# A nanobody against the RNase H domain of Maedi visna virus

The surface covered by the nanobody combined an exposed β-strand, parts of neighbouring helices and several loops bearing charged side chains. It belonged to the RNase H type-1 domain of the Maedi visna virus Gag-Pol polyprotein.

Target sequence: VVPGPTYYTDGGKKNGRGSLGYITSTGEKFRIHEEGTNQQLELRAIEEACKQGPEKMNIVTDSRYAYEFMLRNWDEEVIRNPIQARIMELVHNKEKIGVHWVPGHKGIPQNEEIDRYISEIFL

Starting nanobody sequence: EVQLVESGGGLVQPGGSLRLSCAASGFTFSYYTMSWVRQAPGKGLEWIGRISRTGSTYYNPSLESLVTISRDNSKNTLYLQMNSLRAEDTATYYCARERKIYFPGLDAFAYWGQGTTVTVSS

The two are predicted to dock like this:
Amino acid sequence: VVPGPTYYTDGGKKNGRGSLGYITSTGEKFRIHEEGTNQQLELRAIEEACKQGPEKMNIVTDSRYAYEFMLRNWDEEVIRNPIQARIMELVHNKEKIGVHWVPGHKGIPQNEEIDRYISEIFL
Amino acid sequence: EVQLVESGGGLVQPGGSLRLSCAASGFTFSYYTMSWVRQAPGKGLEWIGRISRTGSTYYNPSLESLVTISRDNSKNTLYLQMNSLRAEDTATYYCARERKIYFPGLDAFAYWGQGTTVTVSS
Repeated sequence: VVPGPTYYTDGGKKNGRGSLGYITSTGEKFRIHEEGTNQQLELRAIEEACKQGPEKMNIVTDSRYAYEFMLRNWDEEVIRNPIQARIMELVHNKEKIGVHWVPGHKGIPQNEEIDRYISEIFL
Repeated sequence: EVQLVESGGGLVQPGGSLRLSCAASGFTFSYYTMSWVRQAPGKGLEWIGRISRTGSTYYNPSLESLVTISRDNSKNTLYLQMNSLRAEDTATYYCARERKIYFPGLDAFAYWGQGTTVTVSS
């Protein structure tokens, strides 16, 4: 865990409609409607957290795809996905980011809260 | 290819001063926090301090009065100034690039230099 706030991110589709967002350990919340694949929405949630967050922060995701992307050694790869490229640029401007994976829909409170929060944008 | 190459080590008398350099290549130096670490013969690694991408420093409290870390992003170079050297400061000195992204269970440093040896002796 890096010193700094934690951004619990989530993105996904419900009833064919996409949304993404985050909640923070300090009580802040953000959500938007956005169309895309589940993978794109998960990355976009991380992008938005990085845009808002301070130079030291933590990200929690239930997306194995997004976690594995953050784990890769970016110095040795060509990044072709535009969302991935934007995340890389944002991370270059951070001092330190902790990245943590949790299983989705397994009763982890903040992950359940963000999942519900982004889903409710359509109600 | 990420490379870190230390230089400036050698023999110095007690009470002397020495400046070590670390030349970085193969990555955008200005994006990364850099650290100095040393290892005395037969001992474990001892972290000396770090310097953020923008120049803020943080030191091992036991060494804080003896060392100064600086960087020149235009030359891709990290520096360690050491003063009032003692025999116990004899060690191999390494520069290291800190991981920007922390994952549980992963070492803080992915890339290290080969080291430069400082011997403090009469």

All complexes were modelled, and the binding outcomes drawn from them were predictions rather than measurements. Numbering runs sequentially along each chain, not by an antibody scheme, and residues belong to the binder unless marked as the target's.

In the starting design, CDR3 paired with the target strand through the backbones of Lys100 and Tyr102. CDR1 rested against target His92, while CDR2 reached target Glu55 and Asn93. Each subsequent design was built on and compared with the current lead, the best design up to that point.

## The CDR3 base and the helical flank

Taken alone, asparagine in place of Arg97 gave a variant predicted to bind about as tightly as the starting design. The arginine had formed a salt bridge with target Asp75, but the variant could not be placed reliably on the target, so the tolerance went unexplained. The mutation was not kept.

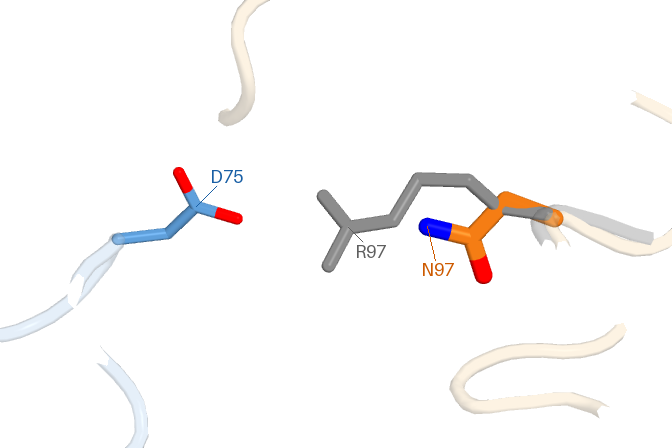
Asparagine (orange) in place of Arg97 (gray), with target Asp75 in blue. Dashes in these pictures mark polar contacts in a single prediction; only those that persist from model to model count as bonds in the text.

Carrying arginine in place of Tyr31, asparagine in place of Ser52, arginine in place of Thr54 and valine in place of Phe103, the nanobody was predicted to be a stronger binder and became the current lead. Arg31 and Arg54 added salt bridges to target Glu89 and Glu55, respectively, while Asn52, like the serine, only grazed target Glu95. Val103 retained the phenylalanine's contacts with target Leu71 and Val99 but gave up target Tyr67 and Met70. The new charge pairs may have helped, although no single mutation could be credited.

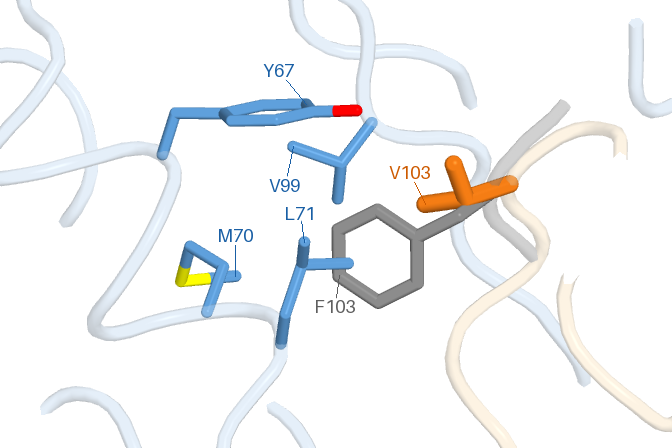
Valine in place of Phe103, with target Tyr67, Met70, Leu71 and Val99.

With tryptophan in place of Val103, the next design was expected to come out far behind the current lead and was discarded. Valine had fitted against target Leu71 and Val99, whereas tryptophan yielded no dependable model of the complex. Since phenylalanine had been accommodated earlier, the larger indole ring may have exceeded the available room.

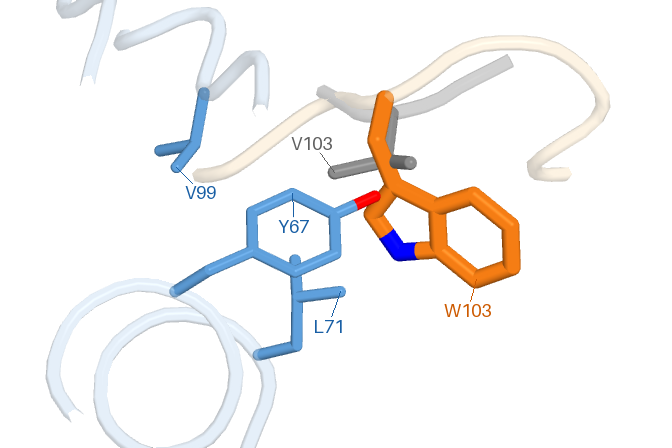
Tryptophan in place of Val103, with target Tyr67, Leu71 and Val99.

## The rim of the interface

The variant with arginine in place of Asn52 was predicted to bind worse, so asparagine stayed. The longer side chain turned a glancing contact with target Glu95 into a salt bridge, but also brought its positive charge near target Lys56. That repulsion, with the loss of a hydrogen bond from neighbouring Arg53, plausibly outweighed the gain.

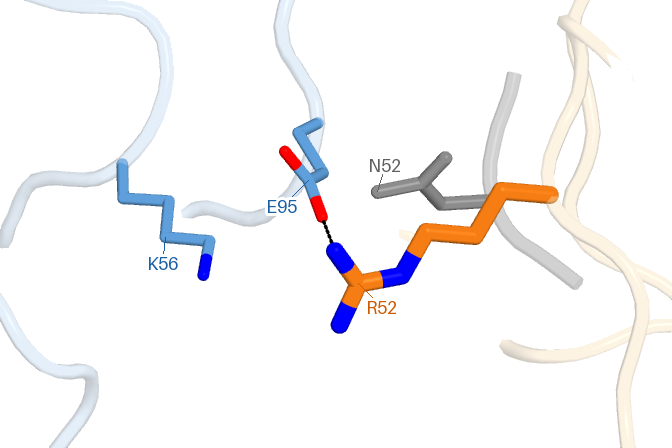
Arginine in place of Asn52, with target Lys56 and Glu95.

Incorporating tryptophan in place of Leu106 left the computed affinity about the same, and the lead stood. The ring lay against target Leu71, which leucine had scarcely reached, but Val103 lost contact with target Val99. One hydrophobic contact seemed to have been traded for another.

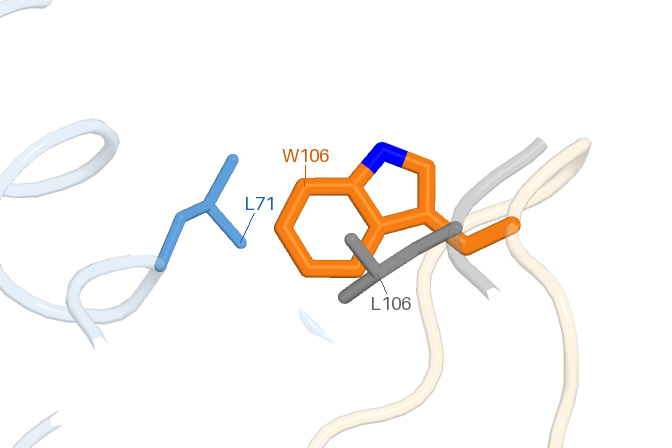
Tryptophan in place of Leu106, with target Leu71.

On its own, threonine in place of Tyr32 was predicted to leave binding about as tight as in the current lead, and it was not adopted. The tyrosine's hydrogen bond to target His92 disappeared, and the shorter threonine found no lasting partner, suggesting that this bond contributed little.

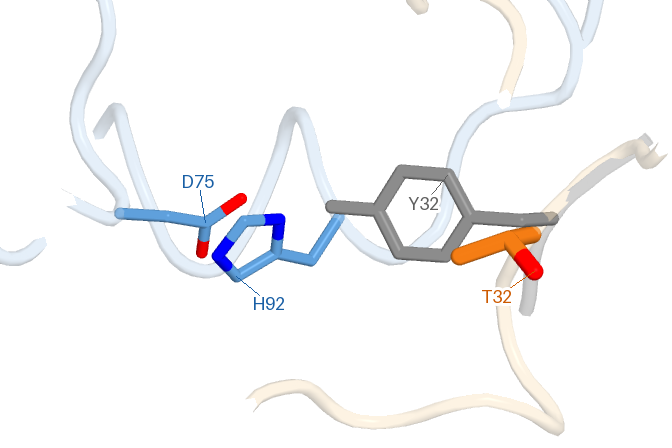
Threonine in place of Tyr32, with target Asp75 and His92.

Carrying leucine in place of Arg31 and histidine in place of Arg97, the nanobody was modelled as a weaker binder and was set aside. Leucine still touched target His92 but could not pair with target Glu89, and histidine only brushed target Asp75. Two salt bridges were thus lost together. Because replacing Arg97 had been tolerated earlier, its bridge alone was an unlikely explanation.

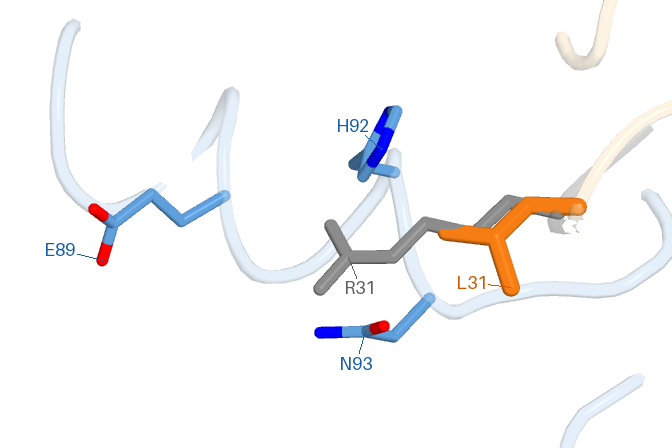
Leucine in place of Arg31, with target Glu89, His92 and Asn93.

## The target strand and the loop leading into it

With glutamate in place of Tyr102, the design was expected to come out level with the current lead, which was retained. Contacts with target Val1 and Gly98 were lost, but the backbone hydrogen bonds to target Ile97 and Val99 survived. Such main-chain pairing needs no aromatic ring, which may explain the tolerance.

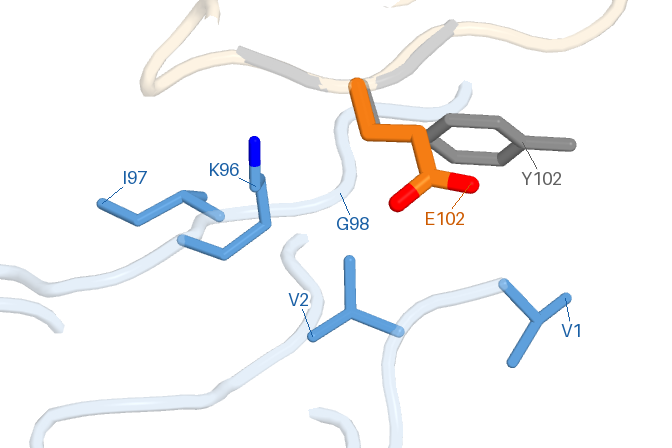
Glutamate in place of Tyr102, with target Val1, Val2, Lys96, Ile97 and Gly98.

A variant combining asparagine in place of Arg53, tyrosine in place of Arg54, tryptophan in place of Glu98 and tyrosine in place of Lys100 was predicted to bind worse and was dropped. Both salt bridges to target Glu55 vanished, as did the one to target Lys96. Tyr100 preserved the strand pairing but lacked the lysine's hydrogen bonds to the backbone of target His92 and Lys94. The new aromatic contacts apparently did not compensate, though the cost could not be assigned to one mutation.

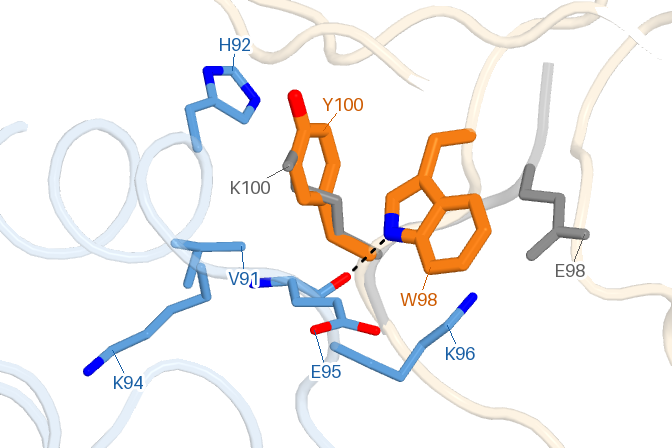
Tyrosine in place of Lys100 and tryptophan in place of Glu98, with target Val91, His92 and Lys94 to Lys96.

Incorporating serine in place of Thr33 and leucine in place of Arg53 slightly raised the predicted affinity, and both were carried forward. Position 33 remained at the fringe of target Glu95. Leu53 gave up the arginine's salt bridge to target Glu55 and its backbone hydrogen bonds, settling against target Glu95, to which Asn52 now hydrogen-bonded. A closer fit around that glutamate may account for the small gain.

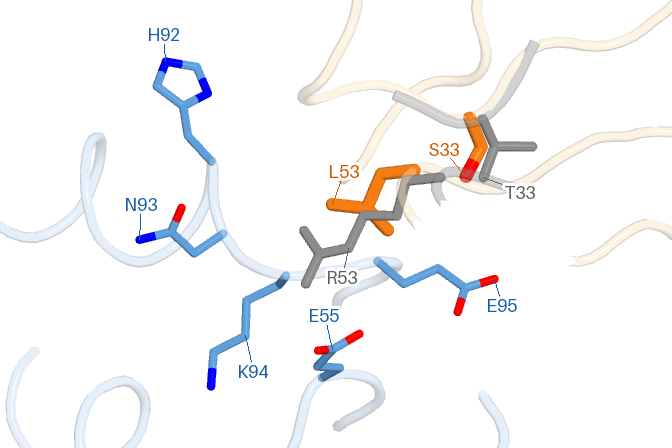
Leucine in place of Arg53 and serine in place of Thr33, with target Glu55 and His92 to Glu95.

Taken alone in this new background, glutamate in place of Tyr102 was again predicted to bind about as tightly as the current lead and was not kept. As before, side-chain contacts with target Val1 and Gly98 went while the strand pairing held.

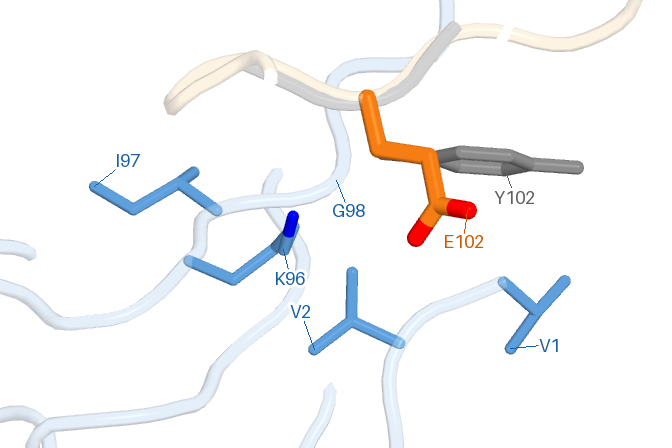
Glutamate in place of Tyr102, with target Val1, Val2 and Lys96 to Gly98.

Carrying glutamate in place of Ala108, the nanobody was predicted to be a stronger binder and took over as the current lead. Alanine had made no persistent contact, whereas glutamate formed a salt bridge with target Lys96, already a partner of Glu98. Tyr32 also gained a hydrogen bond to target Asp75. This isolated mutation suggested that the target lysine could profit from a second acidic neighbour.

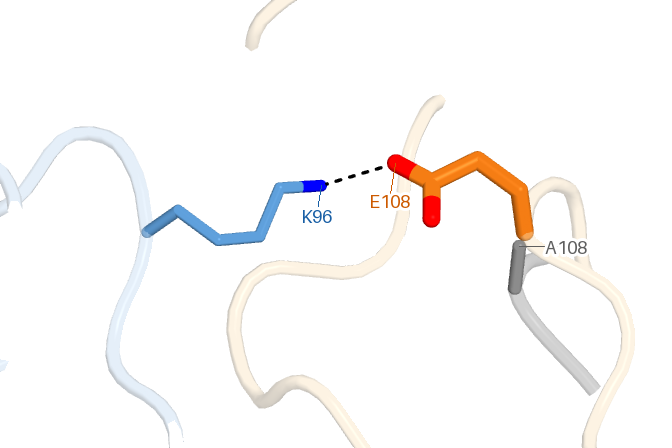
Glutamate in place of Ala108, with target Lys96.

## Around the end of the target helix

With tyrosine in place of Arg31 and serine in place of Arg54, the design was expected to finish level with the current lead, and neither mutation was taken up. Tyr31 still lay against target His92, but the salt bridges to target Glu89 and Glu55 were gone. Lys100 gained a hydrogen bond to the backbone of target Val91, yet the contacts did not clearly explain why the losses cost so little.

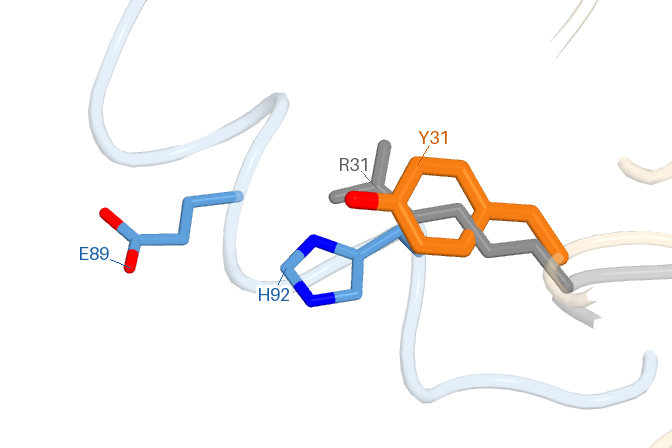
Tyrosine in place of Arg31, with target Glu89 and His92.

The variant with leucine in place of Arg31, glutamine in place of Arg99, tryptophan in place of Lys100 and glutamine in place of Glu108 was predicted to bind far worse and was rejected. No trustworthy complex emerged. The mutations removed the charges paired with target Glu89 and Lys96, along with the lysine that had bonded to the target backbone at the helix end. Any of these could have contributed.

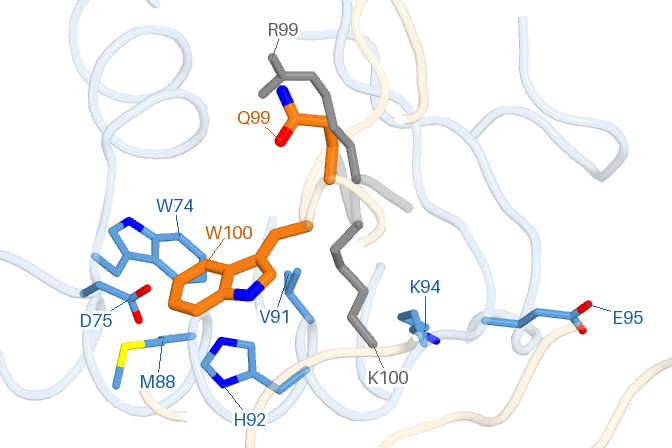
Tryptophan in place of Lys100 and glutamine in place of Arg99, with target residues including Val91, His92, Lys94 and Glu95.

Incorporating tryptophan in place of Leu53 and asparagine in place of Lys100 sharply reduced the predicted affinity, leaving the lead unchanged. Leu53 had rested on target Glu95 and Lys100 had bonded to the backbone of target His92 and Lys94, but the variant's position was too uncertain to assign contacts. A helix's C-terminal end exposes carbonyl oxygens that suit a long, positively charged donor, so asparagine may have been a poor substitute. The bulk of Trp53 could also have been responsible.

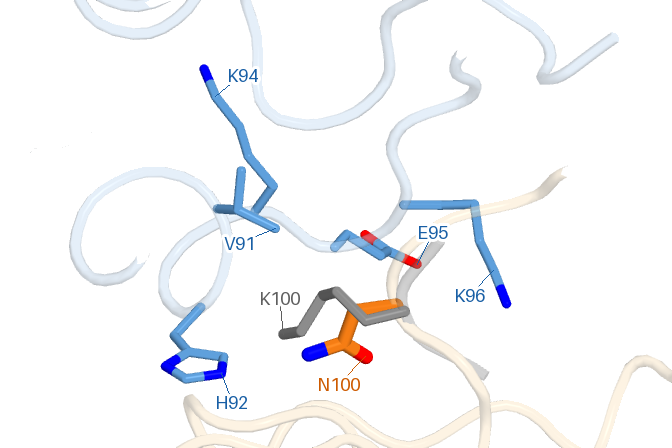
Asparagine in place of Lys100, with target Val91, His92 and Lys94 to Lys96.

Taken together, serine in place of Asn52 and arginine in place of Leu53 gave a variant predicted to bind less tightly, and it was not pursued. Arg53 recovered its salt bridge with target Glu55, but Ser52 lost the asparagine's hold on target Glu95, and Arg54 lost its hydrogen bond to the backbone of target Asn93. A new bond from Ser33 to target Glu95 apparently did not make up the difference.

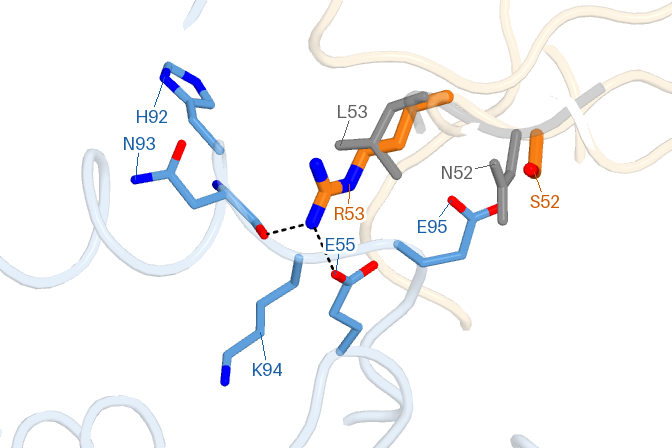
Arginine in place of Leu53 and serine in place of Asn52, with target Glu55 and His92 to Glu95.

## The CDR3 tip and the CDR2 edge

With tyrosine in place of Ile101, the design was expected to fall behind the current lead, so isoleucine remained. Tyrosine kept the contacts with target Ile97 and Val99 and added target Met70 and Val91. However, Arg31, Arg97 and Glu98 lost their existing salt bridges, with Arg31 switching to target Asp75. Accommodating the ring may have shifted the binder at the expense of its charge pairs.

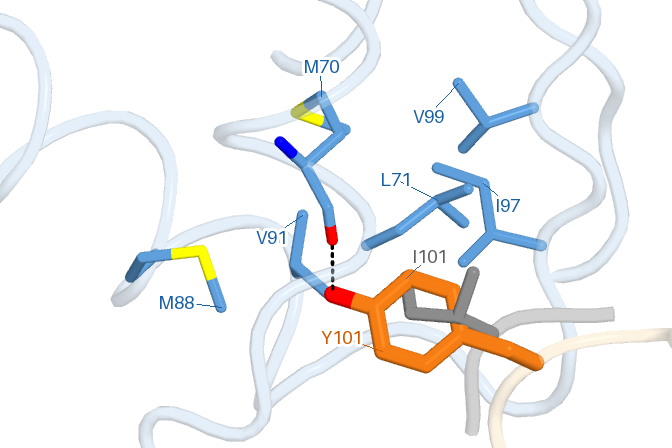
Tyrosine in place of Ile101, with target Met70, Leu71, Met88, Val91, Ile97 and Val99.

The variant with leucine in place of Arg54 was predicted to bind worse and was not retained. Arginine had supplied a salt bridge to target Glu55 and a hydrogen bond to the backbone of target Asn93, whereas leucine engaged nothing consistently. Serine had been tolerated here alongside Tyr31, so the penalty may also have reflected an exposed hydrophobic group or the different residue at position 31.

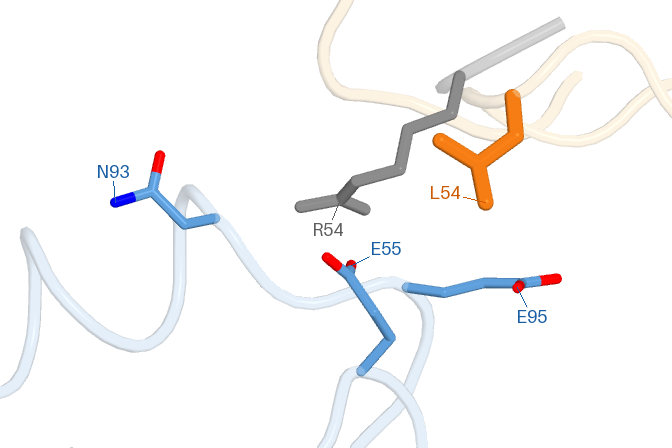
Leucine in place of Arg54, with target Glu55, Asn93 and Glu95.

Incorporating tyrosine in place of Arg31 and serine in place of Tyr102 boosted the predicted affinity, producing a new lead. Tyr31 stayed against target His92 without the salt bridge to target Glu89. Ser102 shed contacts with target Val1, Val2, Gly98 and His100, but its backbone now paired with target Val99 as well as Ile97. Lys100 also gained a hydrogen bond to the backbone of target Val91. Better seating of CDR3 was a plausible cause, although neither mutation was examined alone.

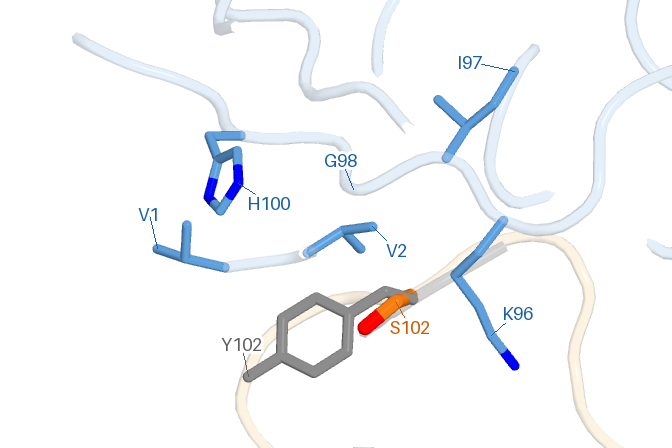
Serine in place of Tyr102, with target Val1, Val2, Lys96, Ile97, Gly98 and His100.

## The interface as a whole

This last design was the best overall and was predicted to bind far better than the starting nanobody, with moderate confidence in its modelled interface. It carried Ser33, Asn52, Leu53, Arg54, Ser102, Val103 and Glu108, while position 31 had returned to tyrosine.

Final sequence: EVQLVESGGGLVQPGGSLRLSCAASGFTFSYYSMSWVRQAPGKGLEWIGRINLRGSTYYNPSLESLVTISRDNSKNTLYLQMNSLRAEDTATYYCARERKISVPGLDEFAYWGQGTTVTVSS

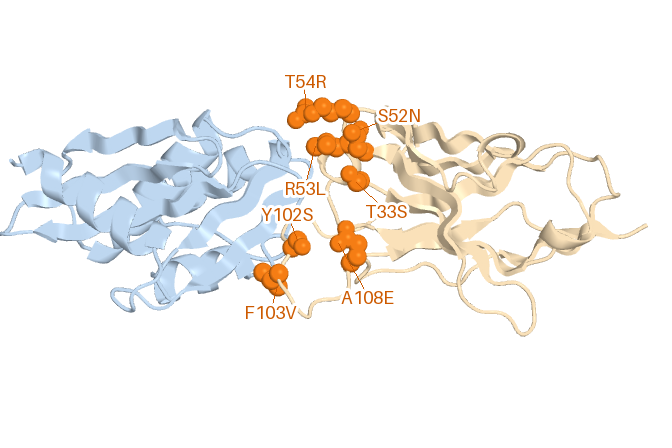
The final complex, with the target in pale blue, the binder in pale orange and side chains that differ from the start as orange spheres.

The predictions favoured a binder whose CDR3 paired with target Ile97 and Val99 through the backbones of positions 100 and 102. Lysine suited position 100, where it reached the helix end. Every design replacing it fared worse, though always with other mutations present. Position 102 needed no ring, and compact hydrophobic residues suited positions 101 and 103, facing target Val99 and Leu71.

Around that core, the models favoured glutamates at 98 and 108 for target Lys96, asparagine at 52 and leucine at 53 against target Glu95, and arginine at 54 for target Glu55. Tyrosine at 31 sufficed against target His92. They disfavoured tyrosine at 101, tryptophan at 103, leucine at 54 and a positive charge at 52 near target Lys56. Extra bulk was not in itself rewarded: the predictions leaned towards intact backbone pairing, supported by well-placed complementary charges.